The target was the calponin-homology (CH) domain of protein hook from Drosophila grimshawi.

Target sequence: NGMYYSLLEWFKTLNLNAPHANAEELADGVALAQALNQFAPESFSDSWLSKIKSSAAGSNWRLRMSNLKKVVEGVYEYYSDVLNYTLQHDFVKPDVQAIAEKCDLTELERLLQLVLGCA

Starting binder sequence: SPMSKRELIRQLIEGADDDPDSGLDVLFFLRNSRKITPEELKEVDAKLAELRKRRMEREAREKQEEEQ

The two are predicted to dock like this:
Amino acid sequence: NGMYYSLLEWFKTLNLNAPHANAEELADGVALAQALNQFAPESFSDSWLSKIKSSAAGSNWRLRMSNLKKVVEGVYEYYSDVLNYTLQHDFVKPDVQAIAEKCDLTELERLLQLVLGCA
Amino acid sequence: SPMSKRELIRQLIEGADDDPDSGLDVLFFLRNSRKITPEELKEVDAKLAELRKRRMEREAREKQEEEQ
């Protein structure tokens, strides 16, 4: 009984171009990146967003993992630089490989928690 | 069905009673969020304090039992 489904229901209400209704649609990182761009465009600029491969859906999971790494890195930098908080001892970094390969809900929940903090 | 950020906060606070460790993590990120309102922050911080107190009390009881 994690909090994944509540976070997903919230995420589904966002007006994003990429599909974002379930874990499979989030696993390539595209919708997550679009949400961050919408929430804080001064930090997650269009230039930053352009580095996310929008064609990663239905492809090699390593391409999805590459996107997810960029999302996590961006969020960690945002917390450090904008929110003045270092995510070290109080939070386990999301396992982006598990998300990319298996749509792992526990790890996706961790990532959605980080994204919520940027909202 | 639509879910507002306010309703999300309410659900996360309620869910934290059933899963205190996940609750501590989620509520911590929420209190540090960019657009949190003072009213939301007050609710989140109150719940964080409650959860931390519950953890401390449990740990104190366990330590005392070990020393017997």

All structures and outcomes here came from computation, and none was measured.

## Mutant 1: Asn32→Asp

Asn32, in the binder's second helix, only grazed target Leu83 and Gly117. Replacing it with aspartate reduced predicted binding. The mutant could not be placed reliably on the target, so its contacts offered no explanation. The starting design remained the incumbent, the best design so far.

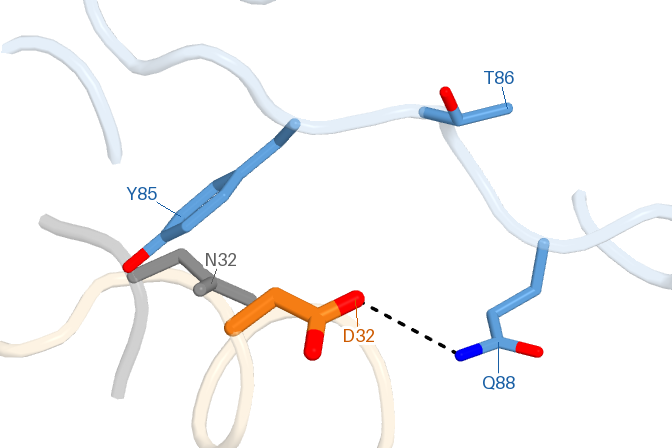
Asn32→Asp, with the old side chain in gray, the new one in orange, and target Tyr85, Thr86 and Gln88 in blue. Each close-up shows one of several predicted models, with close polar atoms joined by dashes; the text counts only contacts that most of the models share.

## Mutant 2: Met3→Gln and Phe29→Trp

Binder Met3, in a loop, lay against target Glu9 and Trp10, while Phe29 in helix 2 contacted target Tyr79, Leu87, Phe91, Gln113 and Leu114. The predicted effect of the pair was negative. No dependable pose emerged. Tryptophan may have been too large for that mostly hydrophobic pocket, but neither mutation was tested alone.

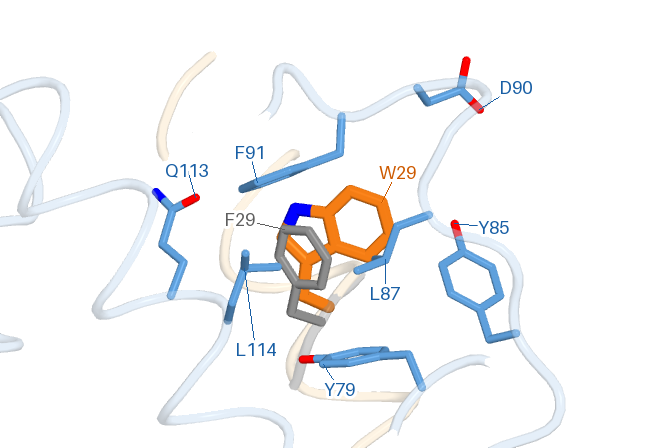
Phe29→Trp among target Tyr79, Leu87, Phe91, Gln113 and Leu114.

## Mutant 3: Leu8→Tyr and Arg34→Glu

Leu8 in binder helix 1 nestled among target Ser6, Leu7, Trp10 and Leu116. The binder's loop residue Arg34 touched target Ala40 and hydrogen-bonded to the target backbone at Phe39 and Gly117. Predicted affinity fell sharply, and the binding geometry was uncertain. Crowding by tyrosine, the charge reversal, or both could have been responsible.

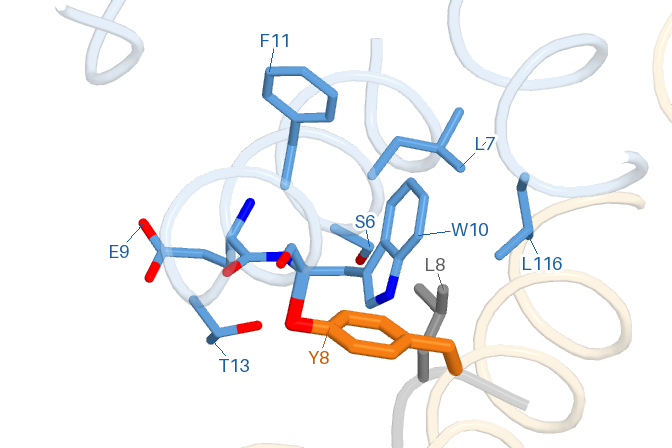
Leu8→Tyr near target Ser6, Leu7, Trp10 and Leu116.

## Mutant 4: Phe29→Ile and Arg55→Lys

Binder Phe29 occupied the pocket around target Tyr79, Phe91 and Leu114, whereas Arg55 in helix 3 had no lasting target contact. Predicted binding was greatly improved, and this mutant became the incumbent.

Ile29 contacted target Phe91, Gln113 and Leu114, and Lys55 found no steady partner. Binder Ser22 now reached target Met3, and binder Phe28 reached target Phe91. The compact isoleucine may have let helix 2 settle more snugly, although the two mutations were not separated.

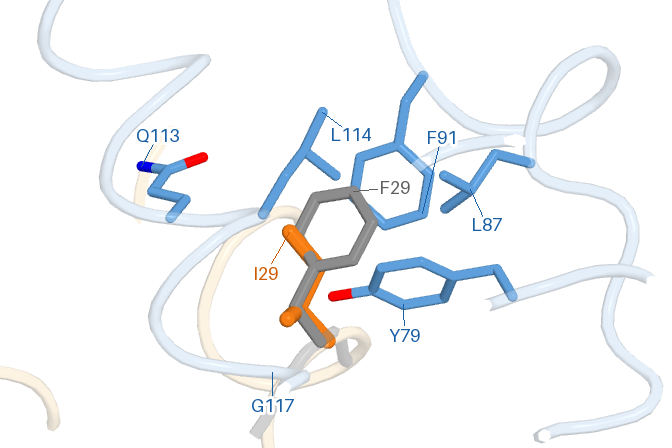
Phe29→Ile among target Tyr79, Leu87, Phe91, Gln113 and Leu114.

## Mutant 5: Phe28→Val

Phe28 in binder helix 2 leaned on target Tyr85 and Phe91. With valine, predicted affinity rose, and the mutation was carried forward. Val28 touched the same two rings, while binder Ser22 lost target Met3. A large aromatic side chain was apparently unnecessary here, though the contacts did not explain the gain.

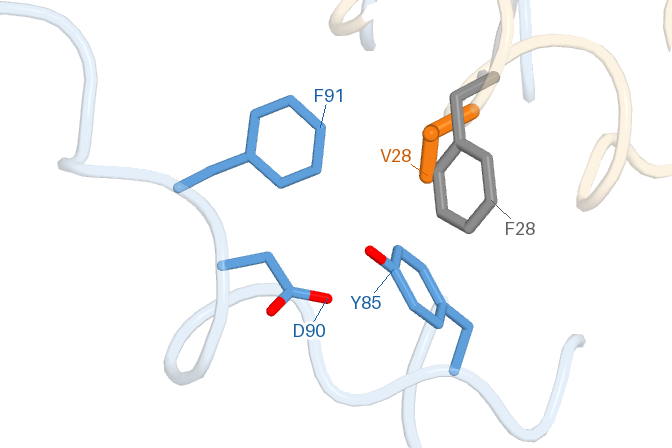
Phe28→Val beside target Tyr85, Asp90 and Phe91.

## Mutant 6: Ile29→Met and Arg34→Trp

Binder Ile29 sat against target Phe91, Gln113 and Leu114. Binder Arg34, besides its hydrogen bonds, touched target Ala40 and Cys118 and formed a salt bridge with target Glu42. The pair was predicted to impair binding severely and gave no trustworthy pose. Flexible methionine may have fitted less well, and tryptophan could not form a salt bridge, but their separate costs were unknown.

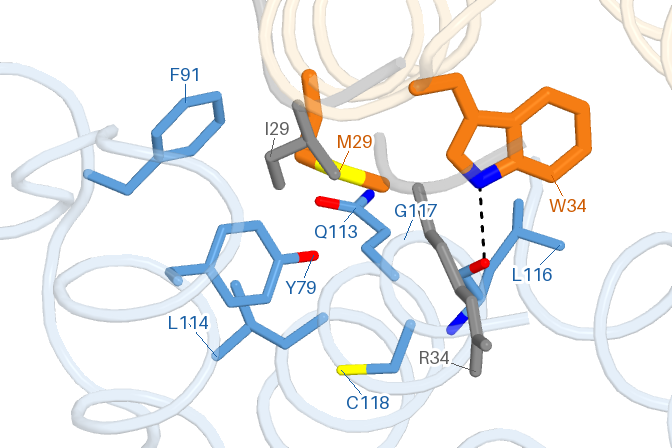
Ile29→Met and Arg34→Trp, with target Phe91, Gln113, Leu114, Gly117 and Cys118.

## Mutant 7: Gly15→Ala

Gly15 in binder helix 1 made no consistent contact with the target. Alanine left predicted binding essentially unchanged and was not kept. Its methyl group touched target Met3, as did binder Ser22, and binder Leu12 reached target Leu7. Extra contacts thus did not guarantee a better prediction.

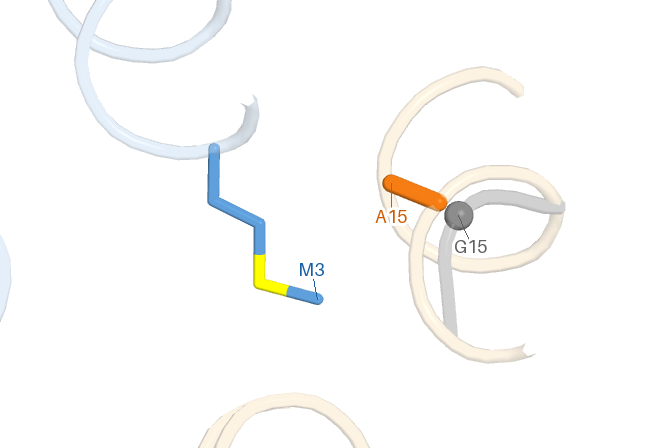
Gly15→Ala next to target Met3.

## Mutant 8: Asn32→Ser

In the incumbent, Asn32 rested on target Tyr85. The predicted effect of serine was negative, even though it still touched that ring. Since aspartate had also fared worse, the site may have favored both the length and the neutral amide of asparagine.

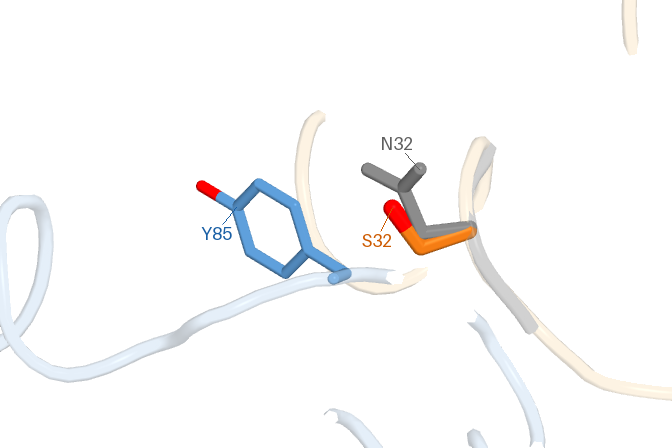
Asn32→Ser next to target Tyr85.

## Mutant 9: Leu8→Ile and Ser33→Ile

Binder Leu8 contacted target Ser6, Leu7, Trp10 and Leu116, and Ser33, in the loop after helix 2, touched target Gly117. Predicted binding was strongly reduced.

Ile33 kept its partner, but Ile8 lost target Leu7 and Leu116, and binder Lys5, Val28 and Arg34 each lost a contact. Isoleucine branches closer to the backbone than leucine and may have filled the site poorly, although Ile33 could also have contributed.

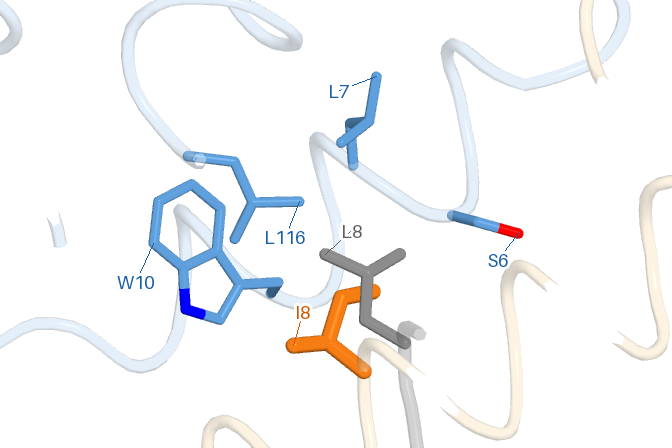
Leu8→Ile among target Ser6, Leu7, Trp10 and Leu116.

## Mutant 10: Lys35→Leu

The binder's loop residue Lys35 lay against target Ala119. Predicted affinity held about level with leucine, so the incumbent stayed. Leu35 added a contact with target Leu116, and binder Asp25 formed a salt bridge with target Arg110. However, binder Lys5 lost target Leu116 and its hydrogen bond to the target backbone at Ala119. These changes may have offset one another.

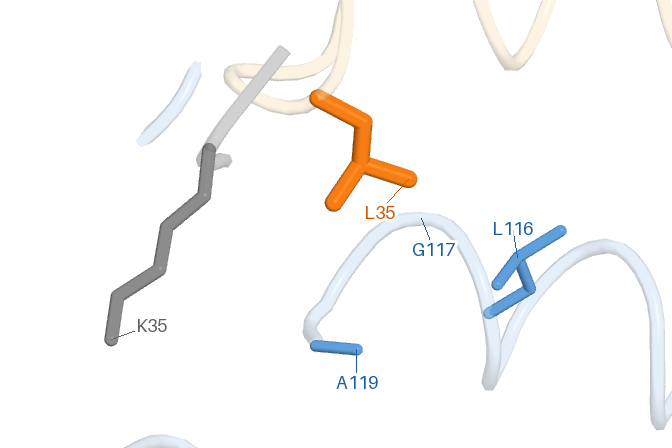
Lys35→Leu near target Leu116, Gly117 and Ala119.

## Mutant 11: Val28→Glu

Binder Val28 contacted the rings of target Tyr85 and Phe91. Glutamate was predicted to improve binding, making this mutant the incumbent.

Glu28 only brushed target Tyr85 and Gln88. Binder Leu12 and Ser22 gained contacts with target Leu7 and Met3, respectively, while binder Arg34 lost target Phe39 and Ala40, and binder Asp19 approached the like-charged target Glu109. A small shift of the binder may have helped, but these mixed changes gave no clear explanation.

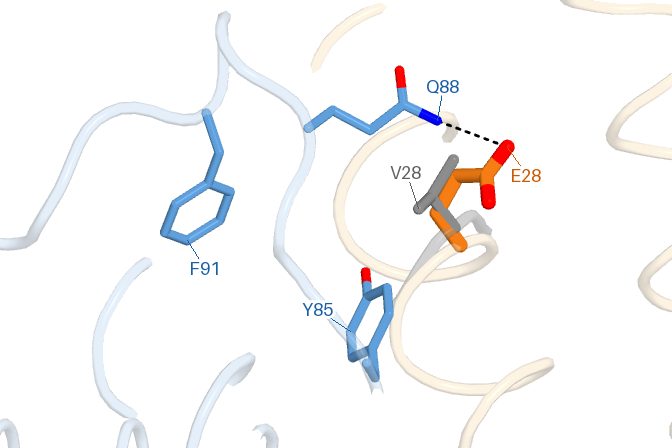
Val28→Glu beside target Tyr85, Gln88 and Phe91.

## Mutant 12: Met3→Val

Binder Met3 lay on target Glu9 and Trp10. The predicted effect of valine was neutral, and methionine was retained. Val3 reached the same two residues, suggesting that a shorter hydrophobic side chain sufficed.

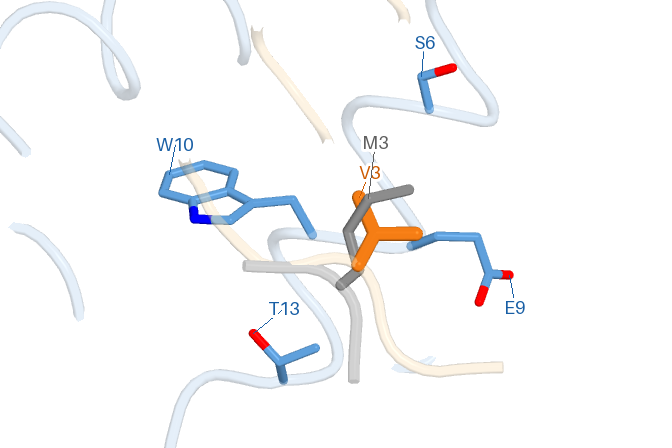
Met3→Val near target Ser6, Glu9, Trp10 and Thr13.

## Mutant 13: Ser4→Val and Leu8→Phe

The binder's loop residue Ser4 skimmed target Trp10, part of the site that held binder Leu8. Predicted affinity fell steeply.

Val4 contacted target Trp10 and Leu116, and Phe8 kept leucine's partners. Nearby, binder Met3 rearranged its contacts, and binder Lys5 lost its hydrogen bond to target Ala119. Added bulk from either mutation may have displaced this end of the binder.

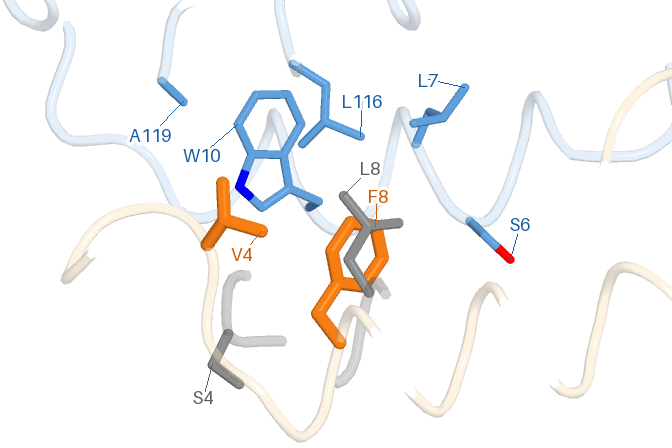
Ser4→Val and Leu8→Phe, with target Ser6, Leu7, Trp10, Leu116 and Ala119.

## Mutant 14: Leu30→Phe and Asn32→Asp

In binder helix 2, Leu30 touched target Leu116 and Asn32 touched target Tyr85. The predicted effect was strongly negative, with no convincing arrangement of the complex. Aspartate alone had been unfavorable in the starting design, so it probably contributed, and the larger phenylalanine may have added crowding.

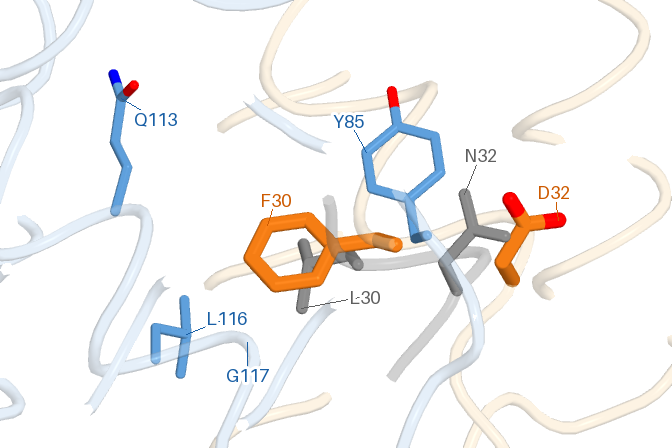
Leu30→Phe and Asn32→Asp, with target Tyr85, Gln113, Leu116 and Gly117.

## Mutant 15: Glu28→Pro and Lys35→Tyr

Binder Glu28 lightly touched target Tyr85 and Gln88, while binder Lys35 contacted target Ala119 and hydrogen-bonded to the target backbone at Phe39. Predicted binding was greatly reduced.

Pro28 grazed target Tyr85, and Tyr35 kept target Ala119 without the hydrogen bond. Among other shifts, binder Lys55 lost a salt bridge with target Asp90. Proline, which lacks a backbone amide hydrogen, may have distorted helix 2, though its effect could not be separated from tyrosine's.

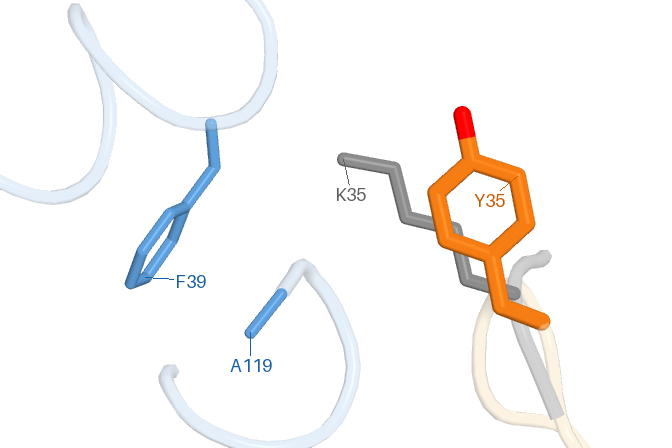
Lys35→Tyr near target Phe39 and Ala119.

## Mutant 16: Leu8→Pro

Binder Leu8 still sat among target Ser6, Leu7, Trp10 and Leu116. Proline was predicted to impair binding markedly. Pro8 touched only target Trp10 and Thr13, binder Met3 came away from target Glu9 and Trp10, and binder Lys5 lost its hydrogen bond. Proline probably both underfilled the hydrophobic site and disturbed helix 1.

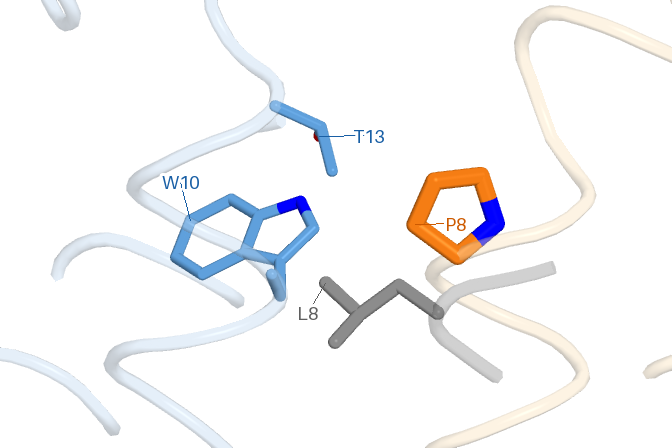
Leu8→Pro near target Trp10 and Thr13, with the old binder laid onto the new pose.

## What the predictions favored

The best design was mutant 11, which carried Phe28→Glu, Phe29→Ile and Arg55→Lys. Its interface was modelled with confidence, and its predicted binding was greatly improved over the start.

Final binder sequence: SPMSKRELIRQLIEGADDDPDSGLDVLEILRNSRKITPEELKEVDAKLAELRKRKMEREAREKQEEEQ

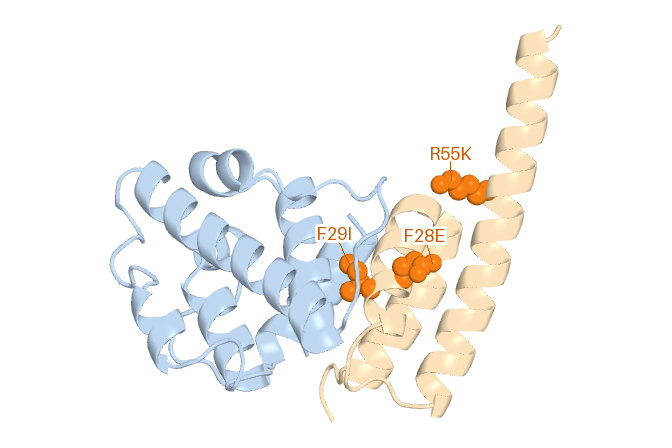
The final complex, with the target in pale blue, the binder in pale orange, and side chains that differ from the start as orange spheres.

The predictions favored two aliphatic anchors on the binder: Leu8 against target Leu7, Trp10 and Leu116, and Ile29 against target Leu87, Phe91 and Leu114. Every mutant that replaced Leu8 fared far worse, although only proline was tested alone, and position 29 was changed only alongside other mutations.

Binder Leu12, Val26 and Leu30 added hydrophobic contacts, and asparagine was preferred at position 32, beside target Tyr85. Binder Lys5, Gln11, Ser22 and Lys35 supplied hydrogen bonds, and Lys55 paired with target Asp90. Binder position 28 favored glutamate over valine and valine over phenylalanine, while positions 3, 15 and 35 tolerated valine, alanine and leucine, respectively.

The predictions argued against aspartate or serine at binder position 32 and proline within the contacting helices. On the weaker evidence of paired mutations, they also discouraged replacing Arg34 or placing aromatic side chains at positions 8, 29 and 30.